The target is a DUF2384 domain-containing protein from Gammaproteobacteria.

Target sequence: MSNWDDFAQLCKPCFSDCTFKDELISECGGKEDLAWVVYRHTQDTALEWMRKKVPALGNKTPRKCLGANLNQLKDVLLSFPC

Starting antibody Fv, with heavy and light chains each numbered sequentially: VH: QVQLVQSGAEVKKPGESVKVSCKASGYTKFNYYIHWVRQAPGQGLEWMGWIELQNSFAQYNEKFKGRVTITADKSTSTAYMELSSLRSEDTAVYYCARSDNGHYYWGQGTTVTVSS VL: DIQMTQSPSSLSASVGDRVTITCKASQNIYIYVAWYQQKPGKAPKLLISSASTLASGVPSRFSGSGSGTDFTLTISSLQPEDFATYFCQQRLRSYLTFGQGTKVEIK

Modelled complex:
């Protein structure tokens, strides 16, 4: 498994409490592992976080990073302070 | 390998300020957060705040709000913690630390002694 | 804020003993706890992350378990170099809170 895959699995326990799972997975382009990690970091603000400019992403939105910049998004998520 | 190297020990008088530096080397391309944690003699660890290095966004422990300022210089990959209006209770070892992908790296610590 | 409470505050044990240290969180933190070893005059060293994940280079005699609010660090066969203070830390939130520490003394 990749470093990302291992980290994403560790985020699943907290995702079980998410009340908007389907919407967040959709915001993440259908990528369940990404939704788990985003929720772990942002909790109830996850949907908002996906749509707002993030300084660590060079002021891109996470949604705009789902294509060619996916690795940049994953790197930012792996570096979170928690 | 990430290394955090802190500035040397400081001896201060009450009412003065201290500024401790933490230089990061061996960075991966997305190492954005440095925590500051202190430990008074014989005491546990106390979180002071963190800074996101690329954009200098900081969050503080409410206990220190108004006395602590955390800043960064990304051109040198250095974070700084400044504590003002020092008291004898601020005598401690001050650590910087960062988290990267579930890994945690600590600086060597900087002893700050506040005495009259 | 999330409080972390360790027990015992200190213990004495012999080389070869099994040592168990516990940590309770004031609220559900799932698996998001780390354990540290700290020797006098040194920075803390990570032993365990995410409740049970052993950090690189840490001997396999160290293990962690638990979820929710109750967490355990176990040293299966205590060695002389394991004399230290051990801390738990919650990692659910971006602020850091630590247990008060458990001092392990070797007879």
């Amino acid at each position: 498994m990749s470093n990302w895959d291992d980290f994403a699995q560790l985020c699943k326990p907290c995702f079980s409490d998410c009340t908007f799972k389907d919407e967040l997975i959709s915001e993440c382009g259908g990528k369940e592992d990404l939704a788990w990690v985003v929720y772990r970091h942002t909790q109830d603000t996850a949907l908002e976080w996906m749509r707002k400019k993030v300084p660590a992403l060079g002021n891109k939105t996470p949604r705009k990073c789902l294509g060619a910049n996916l690795n940049q998004l994953k790197d930012v998520l792996l570096s979170f302070p928690c | 390998q990430v290394q955090l190297v802190q500035s040397g020990a400081e001896v201060k008088k009450p009412g003065e300020s201290v500024k401790v530096s933490c230089k990061a080397s061996g960075y991966t391309k997305f190492n954005y957060y440095i925590h500051w944690v202190r430990q008074a003699p014989g005491q546990g660890l106390e979180w002071m705040g963190w800074i996101e290095l690329q954009n200098s966004f900081a969050q503080y422990n409410e206990k220190f709000k108004g006395r602590v300022t955390i800043t960064a210089d990304k051109s040198t990959s250095t974070a700084y913690m400044e504590l003002s209006s020092l008291r004898s209770e601020d005598t401690a070892v001050y650590y910087c630390a960062r988290s990267d992908n579930g890994h945690y790296y600590w600086g060597q610590g900087t002893t700050v002694t506040v005495s009259s | 804020d999330i409080q972390m409470t360790q027990s015992p505050s200190s213990l004495s044990a012999s080389v070869g003993d099994r040592v168990t240290i516990t940590c309770k969180a004031s609220q559900n933190i799932y698996i998001y706890v780390a354990w540290y070893q700290q020797k006098p005059g040194k920075a803390p060293k990570l032993l365990i992350s995410s409740a049970s994940t052993l950090a690189s280079g840490v001997p396999s005699r160290f293990s962690g378990s638990g979820s929710g609010t109750d967490f355990t660090l176990t040293i299966s066969s205590l060695q002389p170099e394991d004399f230290a203070t051990y801390f738990c830390q919650q990692r659910l939130r971006s602020y850091l809170t630590f247990g008060q520490g458990t001092k392990v003394e070797i007879k």

All structures and outcomes here are computed predictions, and none is confirmed by experiment.

## Mutant 1

Heavy tyrosine 32 goes to phenylalanine and light tyrosine 30 to isoleucine. Heavy Tyr32 grazes target Ser79, while light Tyr30 lies against target Pro13, Cys14 and Asp17, hydrogen bonding to the last. As a variant of the starting design, this is a much weaker predicted binder. No reliable pose emerges. Isoleucine cannot keep the Asp17 bond, though either mutation could be responsible.

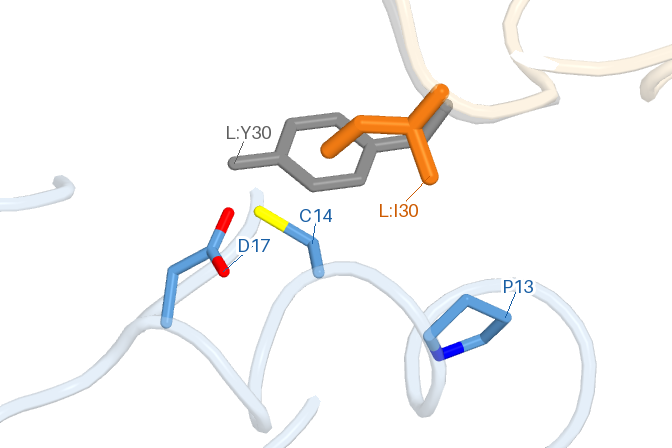
Light tyrosine 30 to isoleucine beside Pro13, Cys14 and Asp17, with the old side chain gray, the new one orange and target residues blue. Here and below, any dashes link polar atoms that lie close in one sampled model; the text counts only contacts that most of the models share.

## Mutant 2

Heavy tryptophan 50, which rests on target Pro81, goes to glycine, and light tyrosine 30, the partner of target Asp17, to arginine. Introducing the pair sharply lowers predicted binding. The complex cannot be placed with confidence. Arginine could in principle pair with Asp17, but losing two aromatic surfaces probably outweighs that.

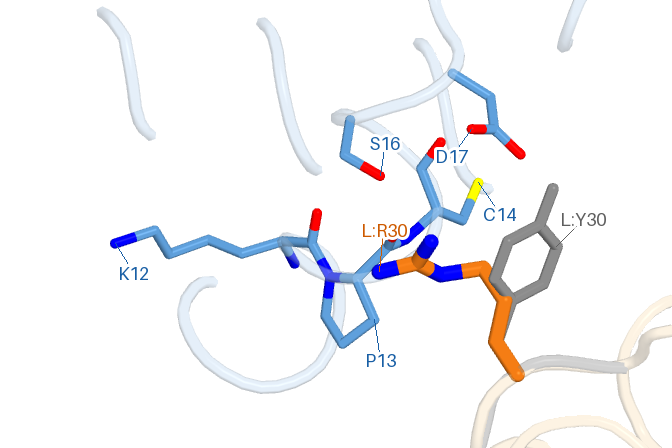
Light tyrosine 30 to arginine, overlaid on the earlier pose near target Pro13, Cys14 and Asp17.

## Mutant 3

Light leucine 92, whose backbone hydrogen bonds to target Arg40, goes to phenylalanine. Swapping it in leaves a weaker predicted binder. The bond survives and the ring reaches target Gln43, so the contacts do not explain the loss.

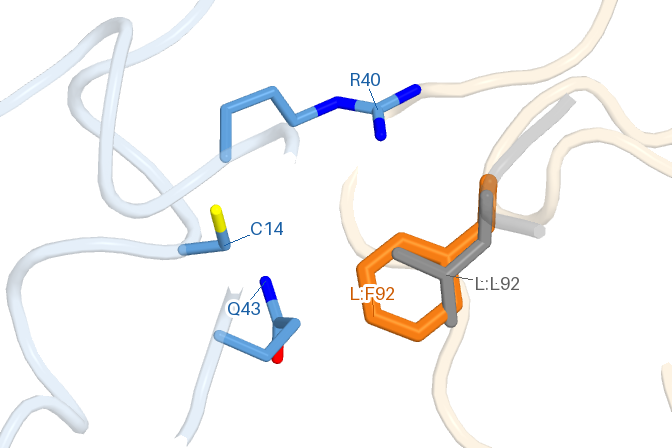
Light leucine 92 to phenylalanine, with target Cys14, Arg40 and Gln43.

## Mutant 4

Light tyrosine 30 and light arginine 91 both go to leucine. The tyrosine covers target Pro13, Cys14 and Asp17, and the arginine's backbone bonds to target Arg40. With these mutations, predicted binding gets worse. The pose is uncertain, but a third replacement of Tyr30 without a gain suggests that its ring and hydroxyl matter.

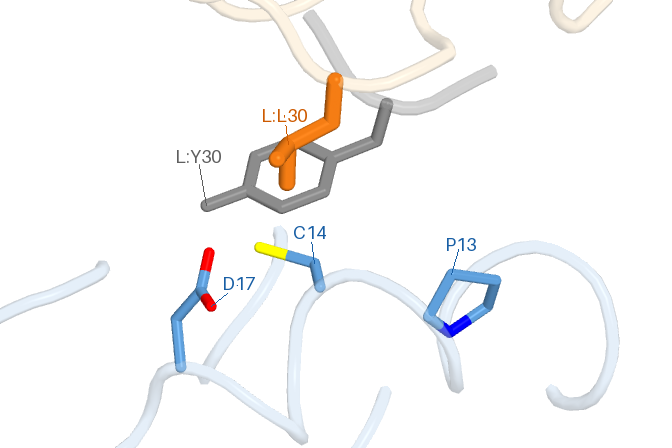
Light tyrosine 30 to leucine, with target Pro13, Cys14 and Asp17.

## Mutant 5

Light tyrosine 32 goes to asparagine and light arginine 91 to tyrosine. Both contact target Arg40, and Tyr32 also touches target Cys14 and hydrogen bonds to the backbone of Leu10 and Cys11. This variant is predicted to bind far more weakly. There is no dependable pose to inspect. Asparagine may be too small and polar to replace the ring, but its effect is not isolated.

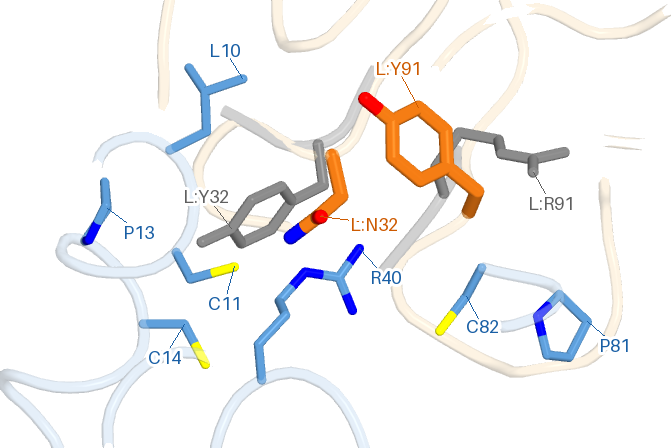
Light tyrosine 32 to asparagine and arginine 91 to tyrosine, overlaid on the earlier pose near target Leu10, Cys11 and Arg40.

## Mutant 6

Heavy aspartate 100, barely reaching target Leu78 and Ser79, goes to tyrosine. Light tyrosine 32, bonded to the target backbone at Leu10 and Cys11, goes to phenylalanine. Introducing both raises predicted binding, and this becomes the working design.

Heavy Tyr100 packs against Leu78 and Ser79. Light Phe32 gives up the hydrogen bonds but stays on target Cys14 and Arg40, while light Ile31 leaves target Pro13. Replacing a short acid with a broad ring plausibly buries more surface, though the credit cannot be divided.

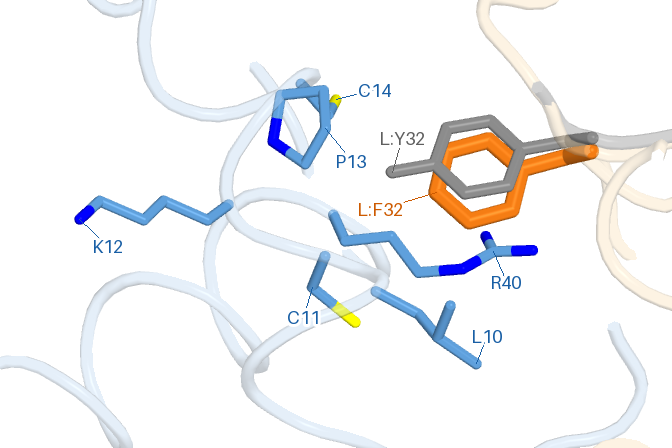
Light tyrosine 32 to phenylalanine, with target Leu10, Cys11, Cys14 and Arg40.

## Mutant 7

Light arginine 91, which holds target Arg40 through its backbone, goes to phenylalanine. Swapping it in gives a stronger predicted binder, and the mutation joins the working design.

The backbone bond remains and the ring meets target Cys82. Heavy Tyr100 gains a hydrogen bond to target Asp75 and light Phe32 reaches target Cys11, although heavy Tyr104 loses its bond to the target Pro81 backbone. Better nonpolar packing and less positive charge near Arg40 may both help. Leucine and tyrosine also removed that charge, but came with other mutations that could have masked a benefit.

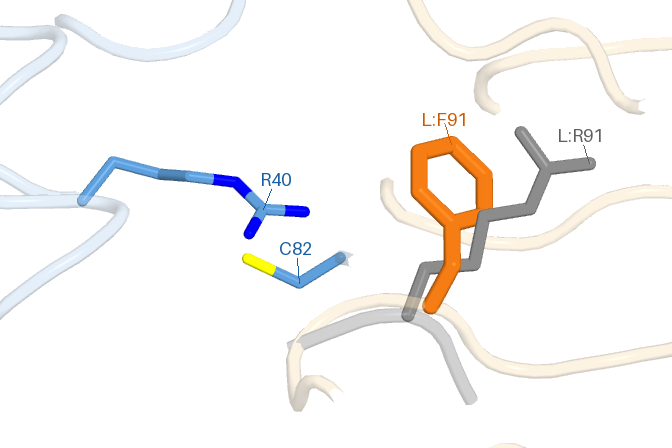
Light arginine 91 to phenylalanine, with target Arg40 and Cys82.

## Mutant 8

Heavy tyrosine 33, spanning target Ser79, Phe80 and Pro81, goes to leucine. Light phenylalanine 32, against target Cys11 and Arg40, goes to tryptophan. Here predicted binding gets much worse. The tryptophan adds target Phe7 and Leu10, but the leucine keeps only Pro81. Heavy Tyr32 also loses target Asp75 and Val76, and heavy His35 stops packing on Pro81, suggesting that the heavy chain's hold loosens.

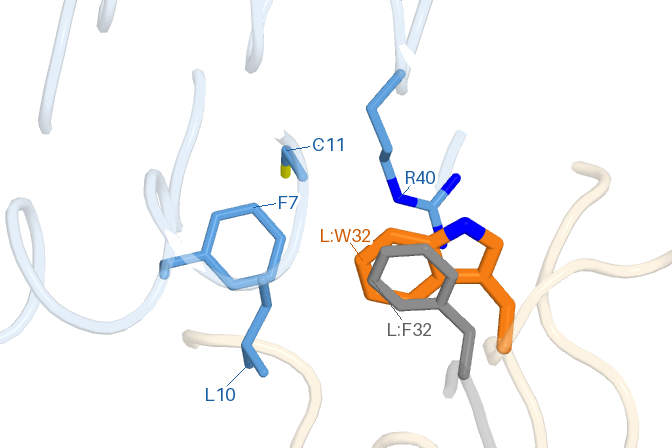
Light phenylalanine 32 to tryptophan, with target Phe7, Leu10, Cys11 and Arg40.

## Mutant 9

Heavy glycine 102, just brushing target Phe7, goes to leucine. As a variant of the working design, this is a weaker predicted binder. Leucine packs against target Phe7 and Leu10, which looks favorable. The cost may lie in the loop, since glycine permits backbone shapes that leucine resists.

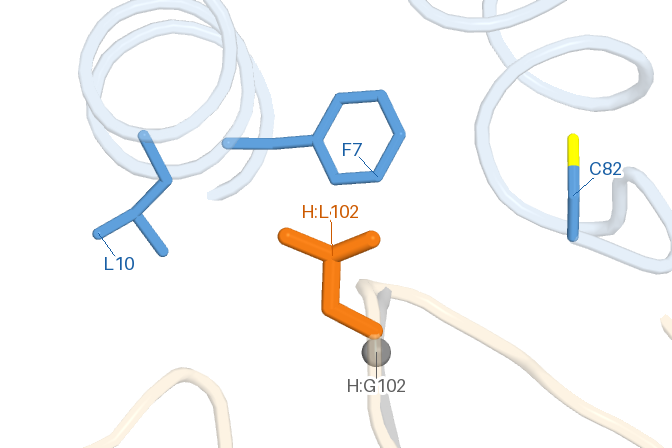
Heavy glycine 102 to leucine, with target Phe7, Leu10 and Cys82.

## Mutant 10

Heavy tyrosine 32, by now settled against target Ala56, Asp75, Val76 and Ser79, goes to histidine. Heavy tyrosine 104, grazing target Pro81 and Cys82, goes to asparagine. Introducing them greatly lowers predicted binding. Neither new residue keeps a stable contact. Heavy Glu52 and Ser99 lose bonds to the target backbone at Ala56 and Phe80, and heavy Gln54 leaves target Pro55. The tyrosines may therefore help position their neighbors.

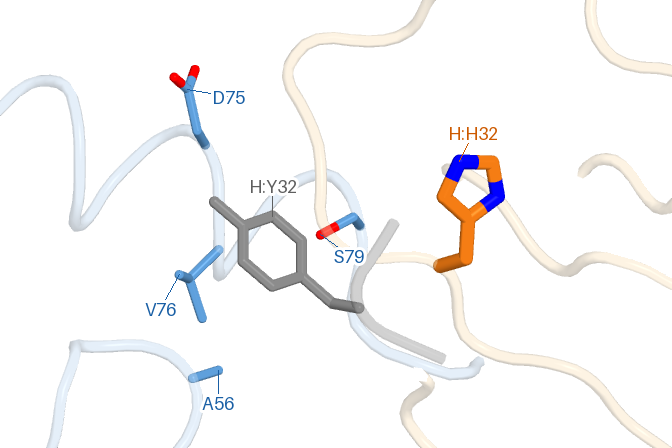
Heavy tyrosine 32 to histidine, with target Ala56, Asp75, Val76 and Ser79.

## Mutant 11

Heavy tryptophan 50, lying against target Pro81, goes to isoleucine. Swapping it in leaves a far weaker predicted binder. Isoleucine still touches Pro81, but heavy His35 no longer packs there, and heavy Tyr32 and Tyr33 lose target Asp75 and Ser79, respectively. Proline packs well on aromatic faces, and the broad indole probably supports this whole site in a way that neither isoleucine nor glycine can.

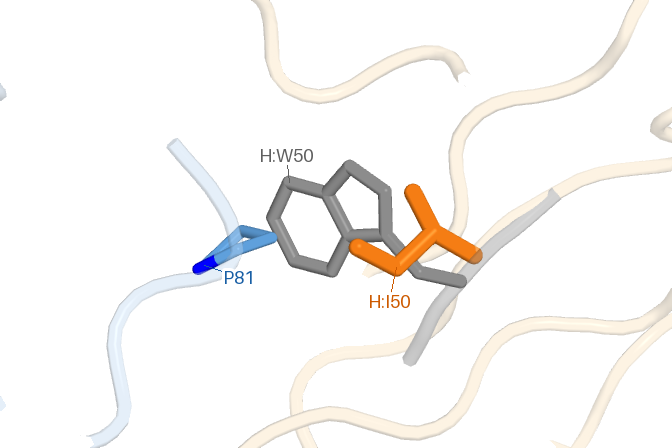
Heavy tryptophan 50 to isoleucine, with target Pro81.

## Mutant 12

Light serine 94, touching target Pro81 and Cys82, goes to threonine. Predicted binding stays about where it was, and the working design keeps serine. Threonine retains only Pro81. Heavy Tyr104 gains a bond to the Cys82 backbone while heavy Tyr100 loses its bond to target Asp75, changes that may roughly cancel.

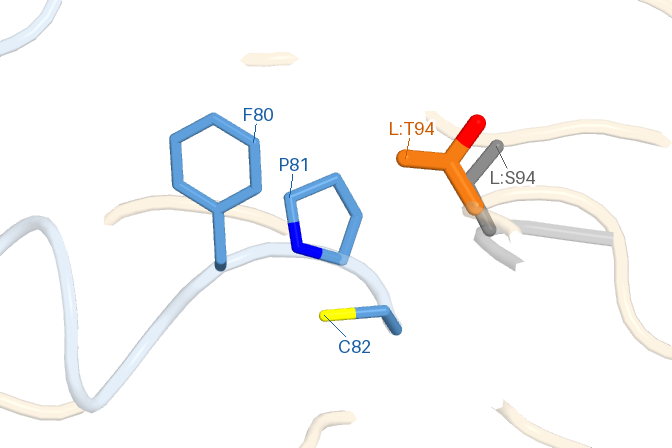
Light serine 94 to threonine, with target Phe80, Pro81 and Cys82.

## Mutant 13

Heavy tyrosine 33, on target Ser79 through Pro81, goes to tryptophan, and light phenylalanine 32, on target Cys11 and Arg40, to methionine. This variant is a much weaker predicted binder. Both replacements keep those contacts, and methionine adds target Leu10. However, heavy Glu52 and Tyr100 lose their hydrogen bonds to target Ala56 and Asp75. The new shapes may disturb the fit nearby.

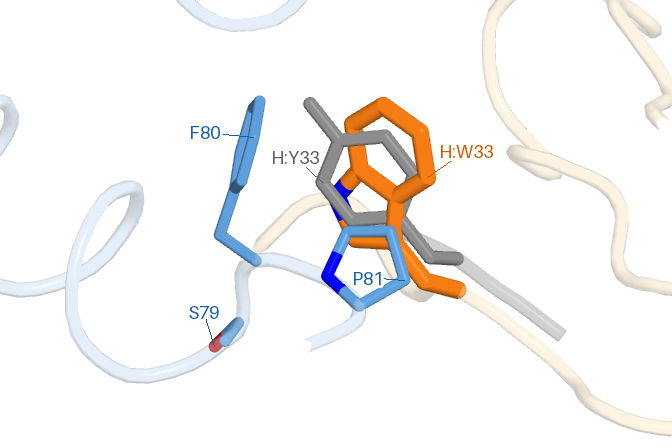
Heavy tyrosine 33 to tryptophan, with target Ser79, Phe80 and Pro81.

## Mutant 14

Heavy tyrosine 32 and light leucine 92 both go to phenylalanine. The tyrosine contacts target Ala56, Asp75, Val76 and Ser79, and the leucine's backbone bonds to target Arg40. Introducing these lowers predicted binding. Light Phe92 keeps its bond and adds target Cys14, but heavy Phe32 has no lasting contact. The tyrosine hydroxyl may help seat the ring, although light Phe92 was already unfavorable alone in mutant 3.

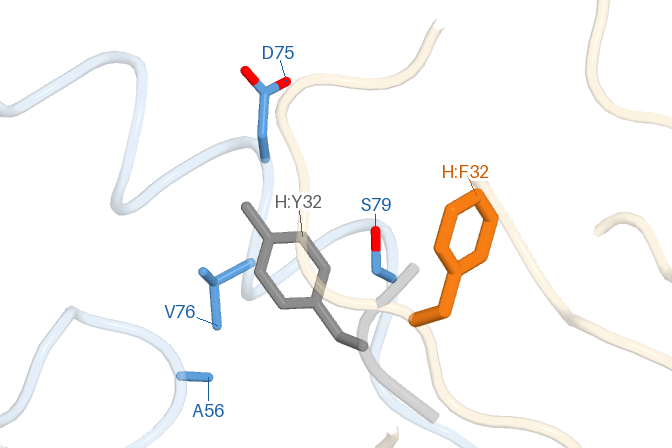
Heavy tyrosine 32 to phenylalanine, with target Ala56, Asp75, Val76 and Ser79.

## Mutant 15

Heavy tyrosine 32 goes to aspartate and heavy tyrosine 33 to glycine. Together the rings cover target Ala56, Asp75, Val76 and Ser79 through Pro81. Swapping both out leaves a far weaker predicted binder. The replacements only skim Ser79, the pose shifts, and bonds to the target backbone at Ala56 and Phe80 disappear. Lost packing is the likely cause, perhaps compounded by an acid near Asp75.

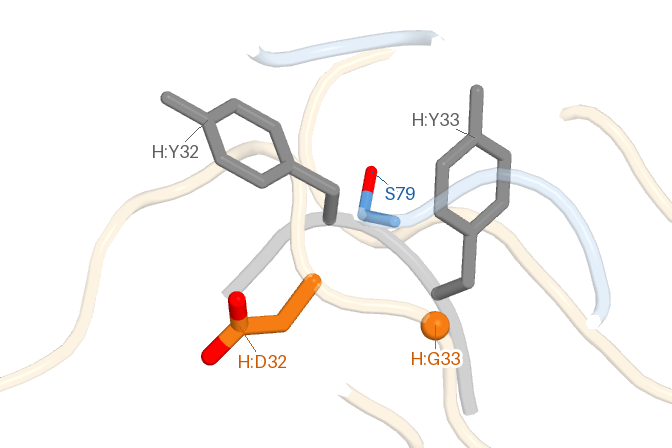
Heavy tyrosine 32 to aspartate and tyrosine 33 to glycine near target Ser79, with the old binder overlaid on the new pose.

## Mutant 16

Heavy histidine 35, which packs against target Pro81 and bonds to its backbone, goes to tyrosine. Light serine 94, beside target Pro81 and Cys82, goes to isoleucine. For this pair, predicted binding gets much worse. Ile94 keeps both contacts, but Tyr35 hardly reaches Pro81, and light Leu92 loses its bond to target Arg40. Two larger residues may crowd the space around the proline.

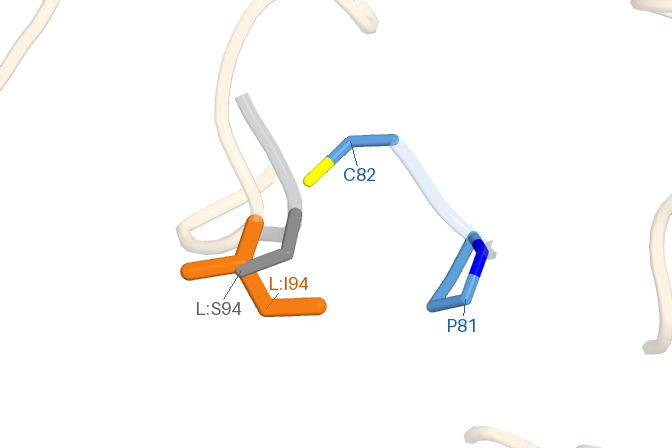
Light serine 94 to isoleucine, with target Pro81 and Cys82.

## Mutant 17

Heavy asparagine 101 goes to alanine and light isoleucine 31 to lysine. The asparagine touches target Asn3 and Leu78, with a backbone-to-backbone bond to Leu78, and the isoleucine now sits on target Leu10. This variant is a stronger predicted binder and becomes the working design.

Ala101 keeps the Asn3 contact and the backbone bond, which needs no particular side chain. Lys31 largely withdraws from Leu10, and light Phe91 now packs there. That rearrangement may help, but neither mutation is tested alone.

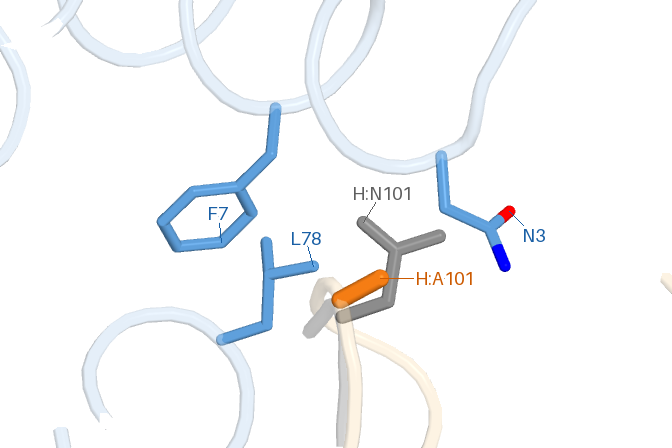
Heavy asparagine 101 to alanine, with target Asn3, Phe7 and Leu78.

## Mutant 18

Light phenylalanine 32, on target Leu10, Cys11 and Arg40, goes to tryptophan. Light arginine 93, loosely near target Arg40, Gln43, Pro81 and Cys82, goes to lysine. Introducing both lowers predicted binding. Lys93 only brushes Cys82. Trp32 adds target Phe7, but light Phe91 loses Leu10, so the larger ring may displace a useful neighbor.

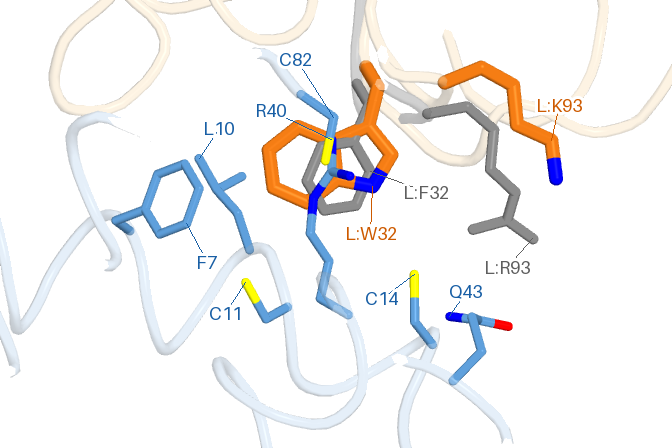
Light phenylalanine 32 to tryptophan and arginine 93 to lysine, with target Phe7, Leu10, Cys11, Arg40 and Cys82.

## The final design

Mutant 17 is the best overall, with a confidently modelled interface and much stronger predicted binding than the start. It carries heavy Tyr100 and Ala101 and light Lys31, Phe32 and Phe91.

Final sequence: VH: QVQLVQSGAEVKKPGESVKVSCKASGYTKFNYYIHWVRQAPGQGLEWMGWIELQNSFAQYNEKFKGRVTITADKSTSTAYMELSSLRSEDTAVYYCARSYAGHYYWGQGTTVTVSS VL: DIQMTQSPSSLSASVGDRVTITCKASQNIYKFVAWYQQKPGKAPKLLISSASTLASGVPSRFSGSGSGTDFTLTISSLQPEDFATYFCQQFLRSYLTFGQGTKVEIK

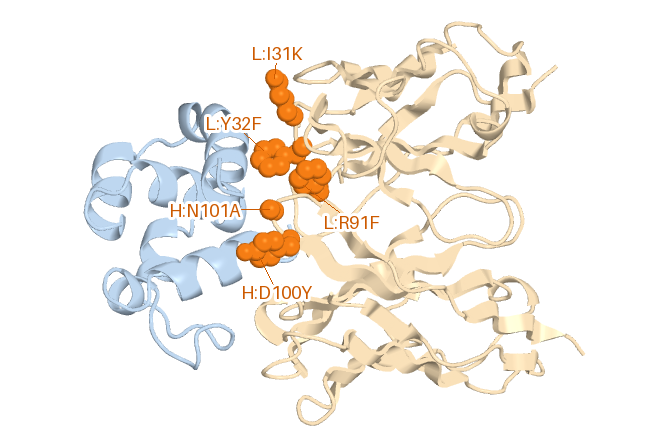
The final complex, with the target pale blue, the binder pale orange and side chains that differ from the start as orange spheres.

## What the target wants

The predictions favor aromatic packing on the target's C-terminal stretch. Heavy Tyr33, His35 and Trp50 surround target Pro81, with the clearest evidence for Trp50. Heavy Tyr32 covers target Ala56, Val76 and Ser79, and heavy Tyr100 lies on target Leu78 and bonds to Asp75. Alanine suffices at heavy 101, and glycine is preferred to leucine at heavy 102.

On the light chain, they favor Tyr30 against target Pro13, Cys14 and Asp17, and phenylalanines at 32 and 91 around target Leu10. The backbone of light 91 and 92 holds target Arg40, and light 94 accepts serine or threonine.

They disfavor shrinking the aromatic residues around Pro81 and adding bulk at heavy 102 or light 92. Tryptophan at light 32 also fares poorly, though it appears only in paired mutations. At all three of these positions, a larger side chain touches more of the target while predicted binding falls.